# Changing a minibinder against a Pontibacter STAS/SEC14 domain-containing protein

The target is a STAS/SEC14 domain-containing protein from Pontibacter.

Target sequence: MEGPRLKAGSWLPLCFCTLNFVLYIQLKNLDMNAIEQTQQAIYRAPKLNVYVTPALRVLTIQPKGNVPSAIYRAGMTAAAETAINSKLLHWLVNAKAGGIVTPADQIWTSDVIAPRLAAASCVRKMAFVEPDDLHTKLILEDMMNKASDLFSFEMQFFAHAQDALVWFTDTETDTCF

Starting binder sequence: MRREREVEYIGLFIFVLTMKIFSLERRLRRAGGDEEEARRLREEIERFSRLLEYFRARIEEAR

Computed backbone of the complex, before any changes:
């Protein structure tokens, strides 16, 4: 089926553009599904899973509810060591089902894990998946306004993990914001 | 709780800022004699350090 031959660019590729767009979406979805199915468990506990998606060089931390401090710190240590040893580029915290991390554990993470990653890892993008609700969005928007310089291409929040995975793959696109 | 969510997000920002500052400091040590690069890096480190101090003060308020 050929589209109408028209003034340059408007109609010429109409069917052709639609077909290419569908093929692009299908190829992109297929790649993301295959990547999501390929995971390697690093640390597994009742309320905390840590795993790697090797094709995207992603380390994922996935809490469920409130993680006890000992499990949290053991899992974060395993995550950091794996990110360093396997030269991972992308750090994903999928907290969609997660609970609260105490101030003490947050401070520990910043004092212990952040220096290790900064000194020895290749991690260059961090994504945080949070619950998609109005209250969370309002809190994040207020804090993002205060830290706008931080949110170039090194940190981002998402409502869905798939969007974070897409963002990790777009590192060198012209869609720089 | 609402307040606990805010404290958690403050912690995430402290974590990322700490990583950013450490990375910038490493680049500064490796800048050699490139004075323009070193000056840019010091300015970035100072900006992010002020932001880190802001968030660290806020997490102390929540303790």
């Amino acid at each position: 089926m050929e589209g109408p031959r028209l003034k340059a660019g408007s109609w010429l590729p109409l069917c052709f553009c639609t077909l290419n767009f569908v093929l692009y979406i299908q190829l992109k979805n297929l790649d993301m599904n295959a990547i999501e199915q390929t995971q390697q468990a690093i640390y597994r506990a009742p309320k905390l899973n840590v795993y790697v998606t090797p094709a995207l060089r992603v380390l994922t931390i996935q809490p469920k509810g409130n993680v006890p401090s000992a499990i949290y710190r053991a899992g974060m240590t395993a995550a950091a060591e794996t990110a360093i040893n396997s030269k991972l580029l992308h750090w994903l915290v999928n907290a969609k089902a997660g609970g609260i991390v105490t101030p003490a554990d947050q401070i520990w993470t910043s004092d212990v894990i952040a220096p290790r990653l900064a000194a020895a890892s290749c991690v260059r993008k961090m994504a945080f998946v949070e619950p998609d609700d109005l209250h969370t969005k309002l809190i994040l928007e207020d804090m993002m306004n205060k830290a706008s310089d931080l949110f170039s291409f090194e940190m981002q929040f998402f409502a869905h993990a798939q969007d974070a995975l897409v963002w990790f793959t777009d590192t060198e696109t012209d869609t720089c914001f | 709780m609402r307040r606990e969510r805010e404290v958690e997000y403050i912690g995430l920002f402290i974590f990322v800022l700490t990583m950013k500052i450490f990375s910038l400091e490493r680049r500064l040590r490796r800048a050699g004699g490139d004075e323009e690069e070193a000056r840019r890096l010091r300015e970035e480190i100072e900006r992010f350090s002020r932001l880190l101090e802001y968030f660290r003060a806020r997490i102390e308020e929540a303790r």

All structures and outcomes here are computed predictions, and none has been confirmed by experiment.

## Glu4Tyr + Phe48Tyr

Glu4Tyr + Phe48Tyr leaves predicted binding about the same. On the binder's first helix, Tyr4 rests against target Ile100 as glutamate did. On the second helix, Tyr48 keeps phenylalanine's contact with target Asp149 but loses Leu150. Both sites seem to accept tyrosine without profiting from it, so the starting sequence remains the working design.

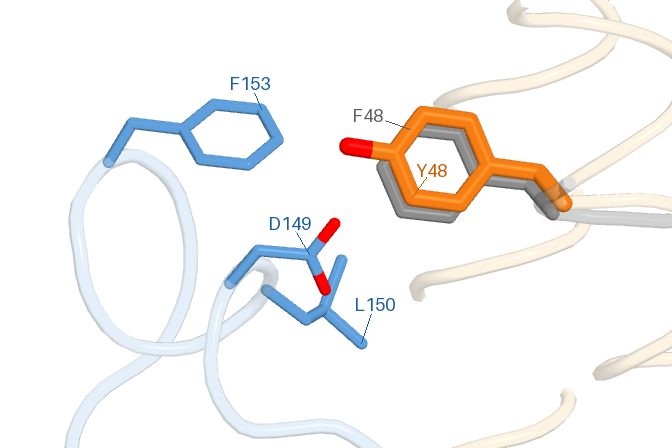
Phe48Tyr beside target Asp149 and Leu150, with the old side chain gray, the new one orange and target residues blue. Throughout, dashed lines are the polar contacts of just the one model drawn; the text follows the consensus of the predictions, so the two can differ.

## Arg5Leu + Val16Leu + Arg56Lys

Predicted affinity decreases with Arg5Leu + Val16Leu + Arg56Lys. Binder position 5 only grazes the target either way. Leu16 keeps valine's contacts with target Phe128 and Met155 but loses Leu150. Lys56, though still positive, drops the salt bridge to target Asp111, and binder Tyr9 loses its hydrogen bond to target Glu130. Any of these losses could contribute.

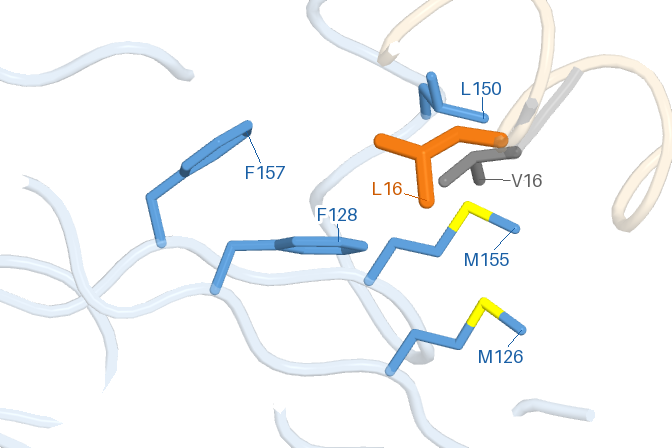
Val16Leu among target Phe128, Leu150 and Met155.

## Arg2Thr + Val7Leu

The candidate Arg2Thr + Val7Leu is predicted to bind about as well as the working design. Binder Arg2 touched target His135 and Val7 touched target Pro103, whereas their replacements only brush the surface. These contacts near the binder's amino terminus therefore look dispensable. Neither change is kept.

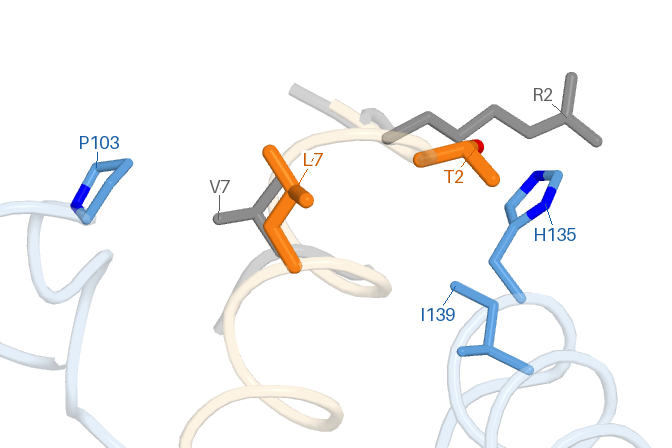
Arg2Thr and Val7Leu with target Pro103, His135 and Ile139.

## Arg2Gln + Phe13Leu + Arg56Glu

With Arg2Gln + Phe13Leu + Arg56Glu, predicted binding is far weaker, and the binder cannot be placed reliably. Its Phe13 ring lay among target Met143, Ala147, Phe151, Met155 and Phe157, a hydrophobic patch that leucine may fill poorly. Glu56 also puts a negative charge where arginine paired with target Asp111. Either could hurt, and the candidate does not separate them.

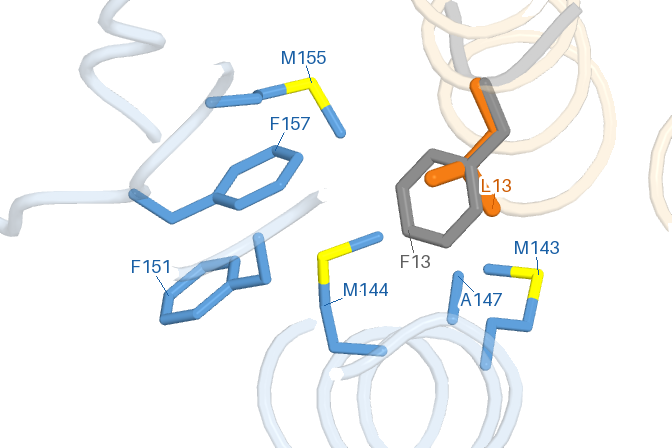
Phe13Leu among target Met143, Phe151, Met155 and Phe157.

## Phe15Gly + Arg47Leu

Phe15Gly + Arg47Leu is predicted to weaken binding greatly, and no dependable pose emerges. Binder Phe15 nestled against target Trp91, Thr109, Ile113, Ala114, Leu117 and Met126. Glycine offers this largely nonpolar pocket no side chain and tends to destabilize helices. Leu47, meanwhile, cannot form arginine's salt bridge to target Asp149.

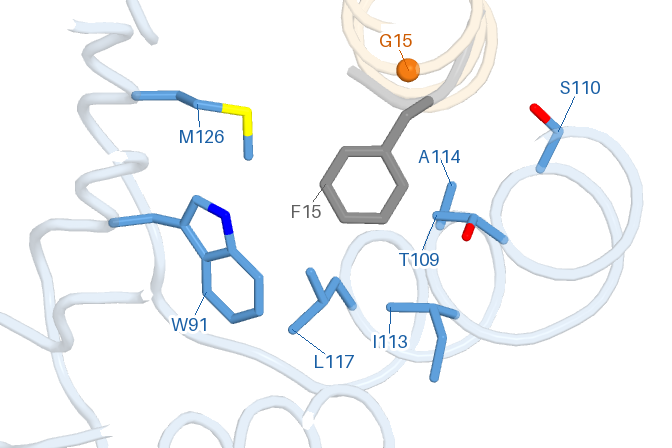
Phe15Gly with target Trp91, Ile113, Leu117 and Met126.

## Leu12Gln + Leu51Arg

Predicted affinity increases with Leu12Gln + Leu51Arg. Binder Leu51 simply touched target Ala147, but Arg51 hydrogen-bonds to the backbone of target Lys146 and forms a salt bridge with Asp149. Gln12 stays against target Phe128 while losing Phe157, and binder Arg5 gains a salt bridge to target Glu130. The new polar links plausibly outweigh the lost packing. Both changes enter the working design.

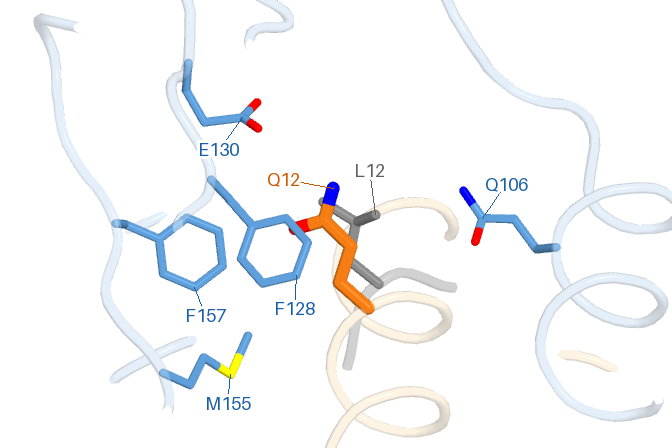
Leu12Gln near target Phe128, Glu130 and Phe157.

## Phe15Arg + Phe22Leu

The candidate Phe15Arg + Phe22Leu is predicted to bind far worse, with no trustworthy placement. Arg15 would bring a charge into the pocket lined by target Trp91, Ile113 and Met126, where shedding its water would probably be costly. Leu22 also replaces a ring that covered target Pro115 and Ala118.

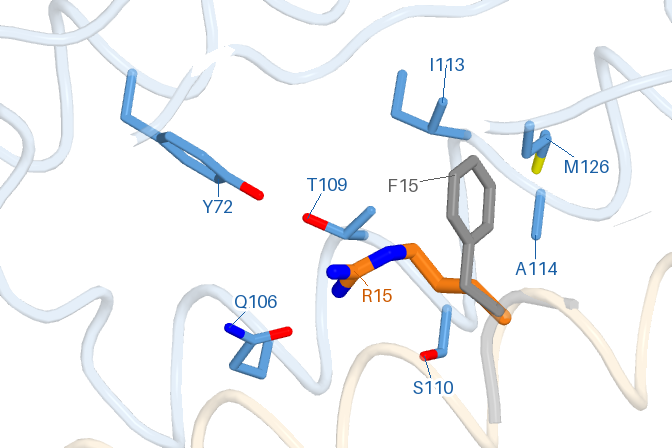
Phe15Arg laid onto the earlier design's pose, near target Thr109, Ile113 and Met126.

## Glu8Gln + Thr18Ser + Met19Tyr

Glu8Gln + Thr18Ser + Met19Tyr is predicted to strengthen binding. Where Glu8 hardly engaged, Gln8 lies against target Ile100 and Val101 and hydrogen-bonds to the Val101 backbone. Ser18 trades threonine's contacts with target Ala114 and Pro115 for a hydrogen bond to the Ser110 backbone. Tyr19 retains methionine's contacts with target Leu117, Ala118 and Met126 and adds a bond to the Val123 backbone.

Each new side chain thus finds a partner in the target's main chain, a plausible source of the gain, although their individual shares are unknown. All three are carried forward.

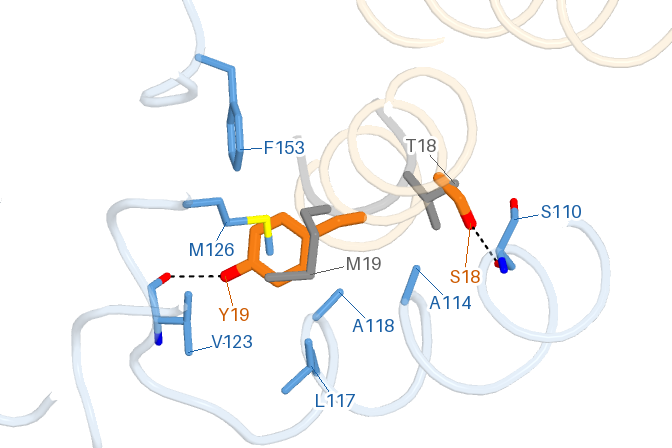
Met19Tyr and Thr18Ser with target Ser110, Leu117, Val123 and Met126.

## Tyr9Glu + Val16Ile + Arg47Leu

Predicted affinity decreases sharply with Tyr9Glu + Val16Ile + Arg47Leu, and the pose becomes uncertain. Binder Tyr9 spanned target Glu130, Ile139, Leu140, Met143 and Phe157. Glutamate would cover less of that surface and might repel Glu130. Ile16 adds bulk beside target Phe128, and Leu47 gives up the pairing with target Asp149, so several causes are possible.

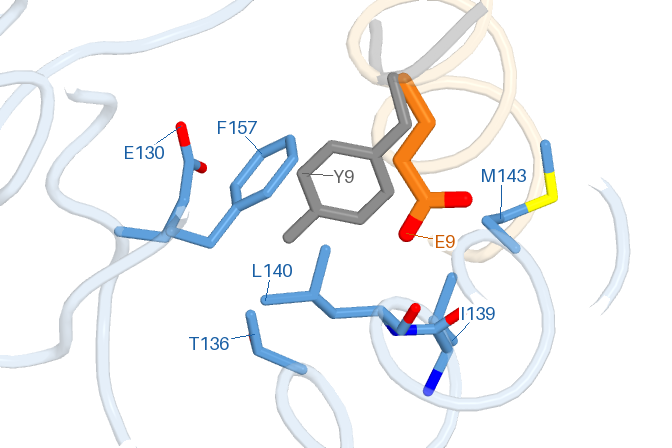
Tyr9Glu laid onto the earlier design's pose, beside target Glu130, Ile139 and Met143.

## Val7Ile + Phe22Tyr

Predicted binding is essentially unchanged by Val7Ile + Phe22Tyr. Like valine, Ile7 only skims target Pro103 and Gln106. Tyr22 meets target Pro115 as phenylalanine did, and its hydroxyl finds no hydrogen-bond partner on the target. The working design stays as it is.

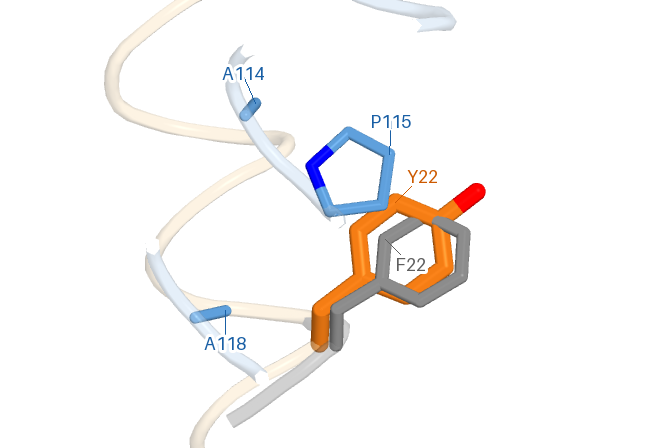
Phe22Tyr beside target Ala114, Pro115 and Ala118.

## Phe13Val + Phe15Ile + Ala62Ile

Phe13Val + Phe15Ile + Ala62Ile makes predicted binding much weaker. Val13 scarcely reaches target Met143 and Met155, which the ring contacted. Ile15 touches target Thr109 and Ser110 but loses Trp91, Ile113, Ala114, Leu117 and Met126. Binder position 62 has little contact either way. Hydrophobic character alone seems insufficient: these pockets probably need the reach of an aromatic ring.

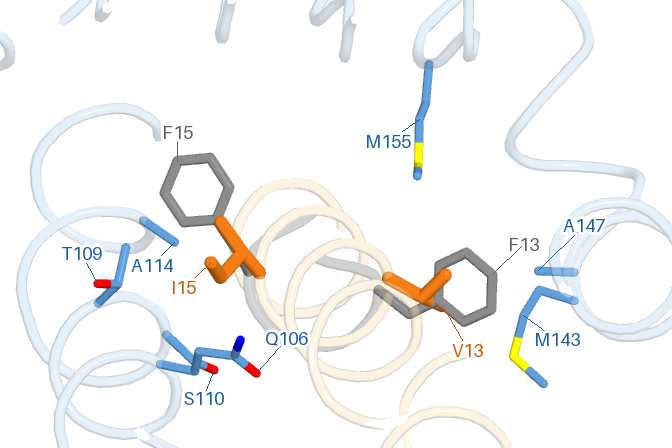
Phe15Ile and Phe13Val with target Thr109, Ser110, Met143 and Met155.

## Phe15Ala + Arg51Glu + Arg56Phe

The candidate Phe15Ala + Arg51Glu + Arg56Phe is predicted to bind much worse and has no reliable pose. Ala15 would leave the phenylalanine pocket mostly empty, Glu51 would face the like charge of target Asp149, and Phe56 cannot form a salt bridge with target Asp111. Each is a reasonable suspect.

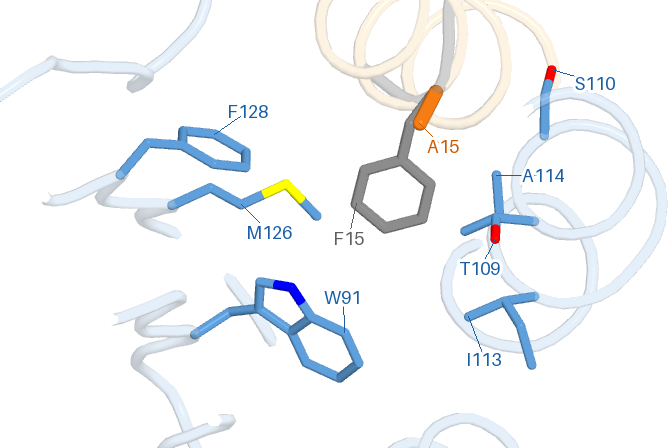
Phe15Ala laid onto the earlier design's pose, among target Trp91, Ile113 and Met126.

## Arg5Leu + Arg56Tyr

Arg5Leu + Arg56Tyr is predicted to weaken binding. Binder Arg5 paired with target Glu130 and lay against Ile139, while Leu5 merely grazes target Ile100. Tyr56 makes no lasting contact in place of the bridge to target Asp111. Binder Arg2 also loses a bridge to target Asp142, so reduced charge pairing is a likely explanation.

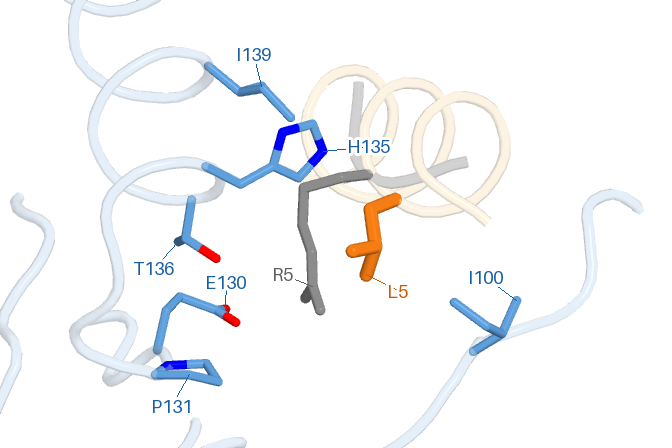
Arg5Leu near target Ile100, Glu130 and Ile139.

## Glu4Arg + Phe22Tyr

With Glu4Arg + Phe22Tyr, predicted affinity decreases. Arg4 meets target Ile100 more fully than glutamate did, and Tyr22 touches target Ala114 as well as Pro115. However, binder Arg2 and Arg5 both lose target Ile139, and Arg2 loses its bridge to target Asp142. Since Phe22Tyr was tolerated alongside Val7Ile, suspicion leans toward Arg4, though its own contacts do not explain the decline.

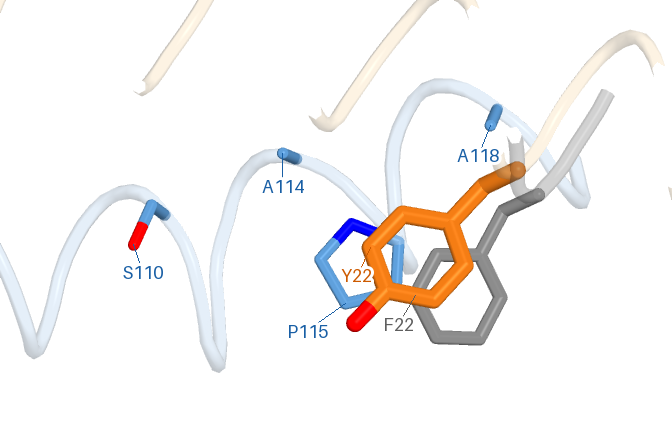
Phe22Tyr with target Ser110, Ala114, Pro115 and Ala118.

## Gln8Asp + Phe55Leu

Predicted binding is weaker with Gln8Asp + Phe55Leu. The shorter Asp8 keeps the hydrogen bond to the target's Val101 backbone and adds one to Gln106, but no longer lies snugly against Ile100 and Val101. Leu55 loses phenylalanine's contact with target Ala147. An extra hydrogen bond apparently does not make up for the lost packing.

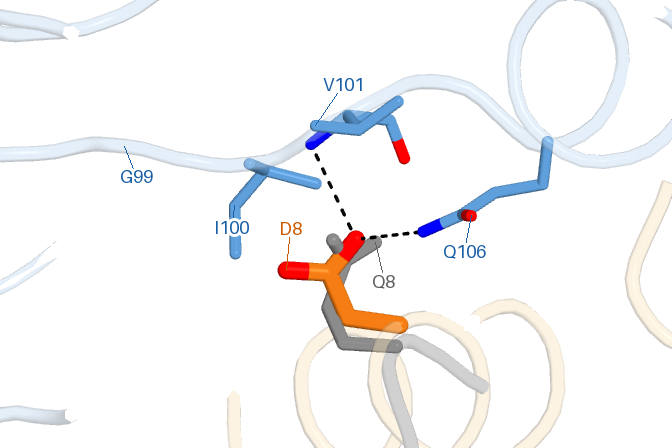
Gln8Asp beside target Ile100, Val101 and Gln106.

## Arg5Trp + Tyr9Ser

Arg5Trp + Tyr9Ser brings a large decrease in predicted affinity. Trp5 finds target Ile100 and Thr136 but forfeits the salt bridge to Glu130. Ser9 hardly reaches target Ile139, Leu140 and Met143, which tyrosine covered. Together with the Tyr9Glu candidate, this suggests that the ring matters, although it is never changed alone.

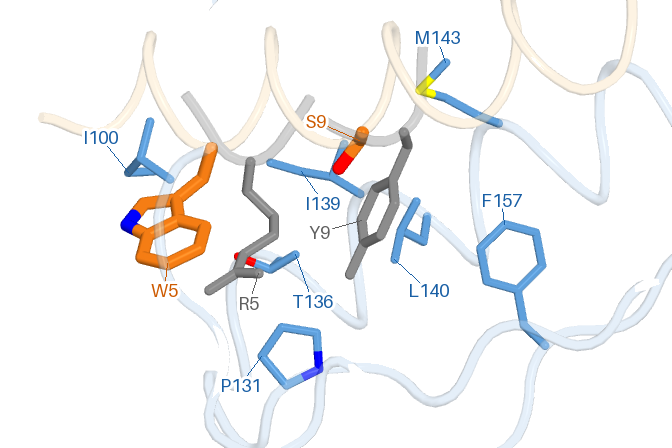
Tyr9Ser and Arg5Trp with target Ile100, Thr136, Ile139 and Met143.

## Arg5Glu + Tyr19Glu + Phe22Ala

Arg5Glu + Tyr19Glu + Phe22Ala is predicted to weaken binding severely, leaving the binder's position unresolved. Judging from the working design, Glu5 would confront target Glu130, Glu19 would put a charge against nonpolar target Leu117 and Met126, and Ala22 would uncover target Pro115.

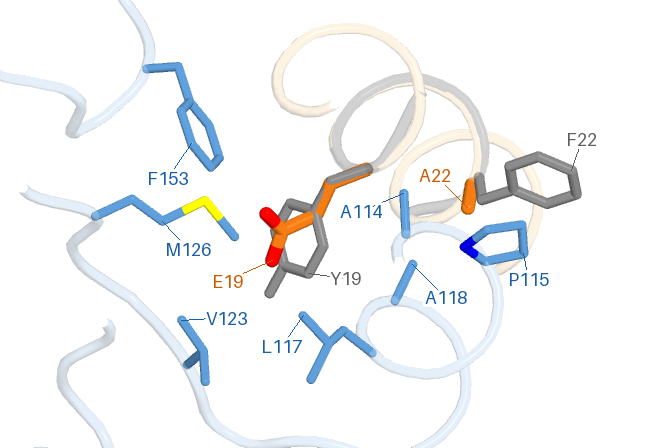
Tyr19Glu and Phe22Ala laid onto the earlier design's pose, near target Pro115, Leu117 and Met126.

## Leu17Ile + Phe48Met

The candidate Leu17Ile + Phe48Met is predicted to bind worse. Both original side chains rested on target Leu150; Ile17 still does, while Met48 makes only glancing contact. Binder Glu6 also loses target Met143, and Tyr9 loses target Phe157. Isoleucine branches close to the backbone and may suit the helix less well, but the contacts leave the cause unclear.

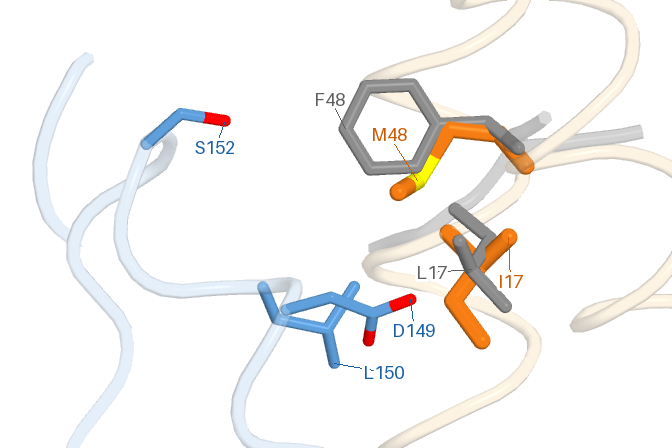
Phe48Met and Leu17Ile beside target Asp149 and Leu150.

## Gln12Leu + Phe48Leu

Predicted binding is stronger with Gln12Leu + Phe48Leu. Leu12 gives up glutamine's hydrogen bond to target Glu130, keeps Phe128 and Phe157, and adds Phe151. Binder Tyr9 regains its own bond to target Glu130, and Val16 also reaches target Phe151. Leu48 has less contact with target Leu150 than phenylalanine had.

A nonpolar side chain plausibly suits the aromatic cluster around position 12. Its return hints that the gain from Leu12Gln + Leu51Arg came from the arginine, though no candidate isolates this. Both changes are kept.

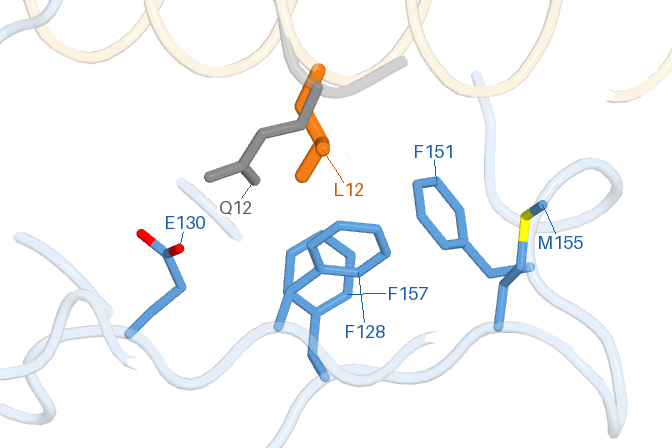
Gln12Leu among target Phe128, Glu130, Phe151 and Phe157.

## The resulting design and what the target favors

The best design carries Glu8Gln + Thr18Ser + Met19Tyr + Phe48Leu + Leu51Arg. It is predicted to bind far better than the start, and its interface is modelled with confidence.

Final sequence: MRREREVQYIGLFIFVLSYKIFSLERRLRRAGGDEEEARRLREEIERLSRRLEYFRARIEEAR

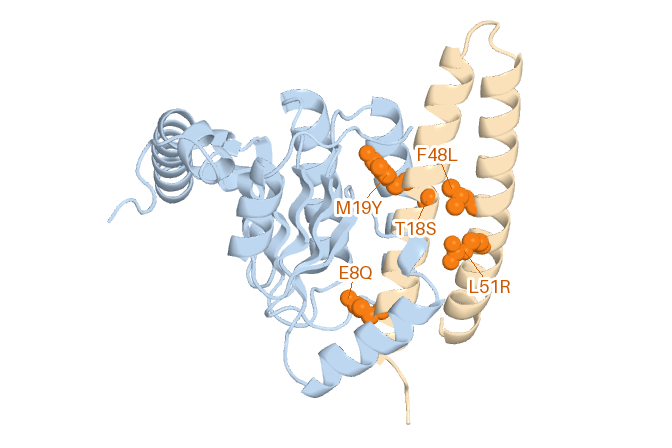
The final complex, with the target pale blue, the binder pale orange and side chains that differ from the start as orange spheres.

Because changes always come in groups, preferences at single positions are inferences. The predictions favor a first helix that carries the interface on large aromatic side chains: Tyr9 against target Ile139 and Leu140, Phe13 against target Met143 and Phe151, and Phe15 against target Ile113 and Met126. Binder Leu12 and Val16 fill in around target Phe128, and a ring at position 22 covers target Pro115.

Around this core, the predictions favor hydrogen bonds to the target's backbone from binder Gln8, Ser18 and Tyr19. On the second helix, they favor arginines at 51 and 56, opposite target Asp149 and Asp111. Binder Arg5 also seems worth retaining, whereas positions 2 and 7 appear tolerant.

They argue against shrinking the rings at binder positions 9, 13 and 15, introducing charge at 9, 15 or 19, and setting acidic side chains opposite the target's own acids.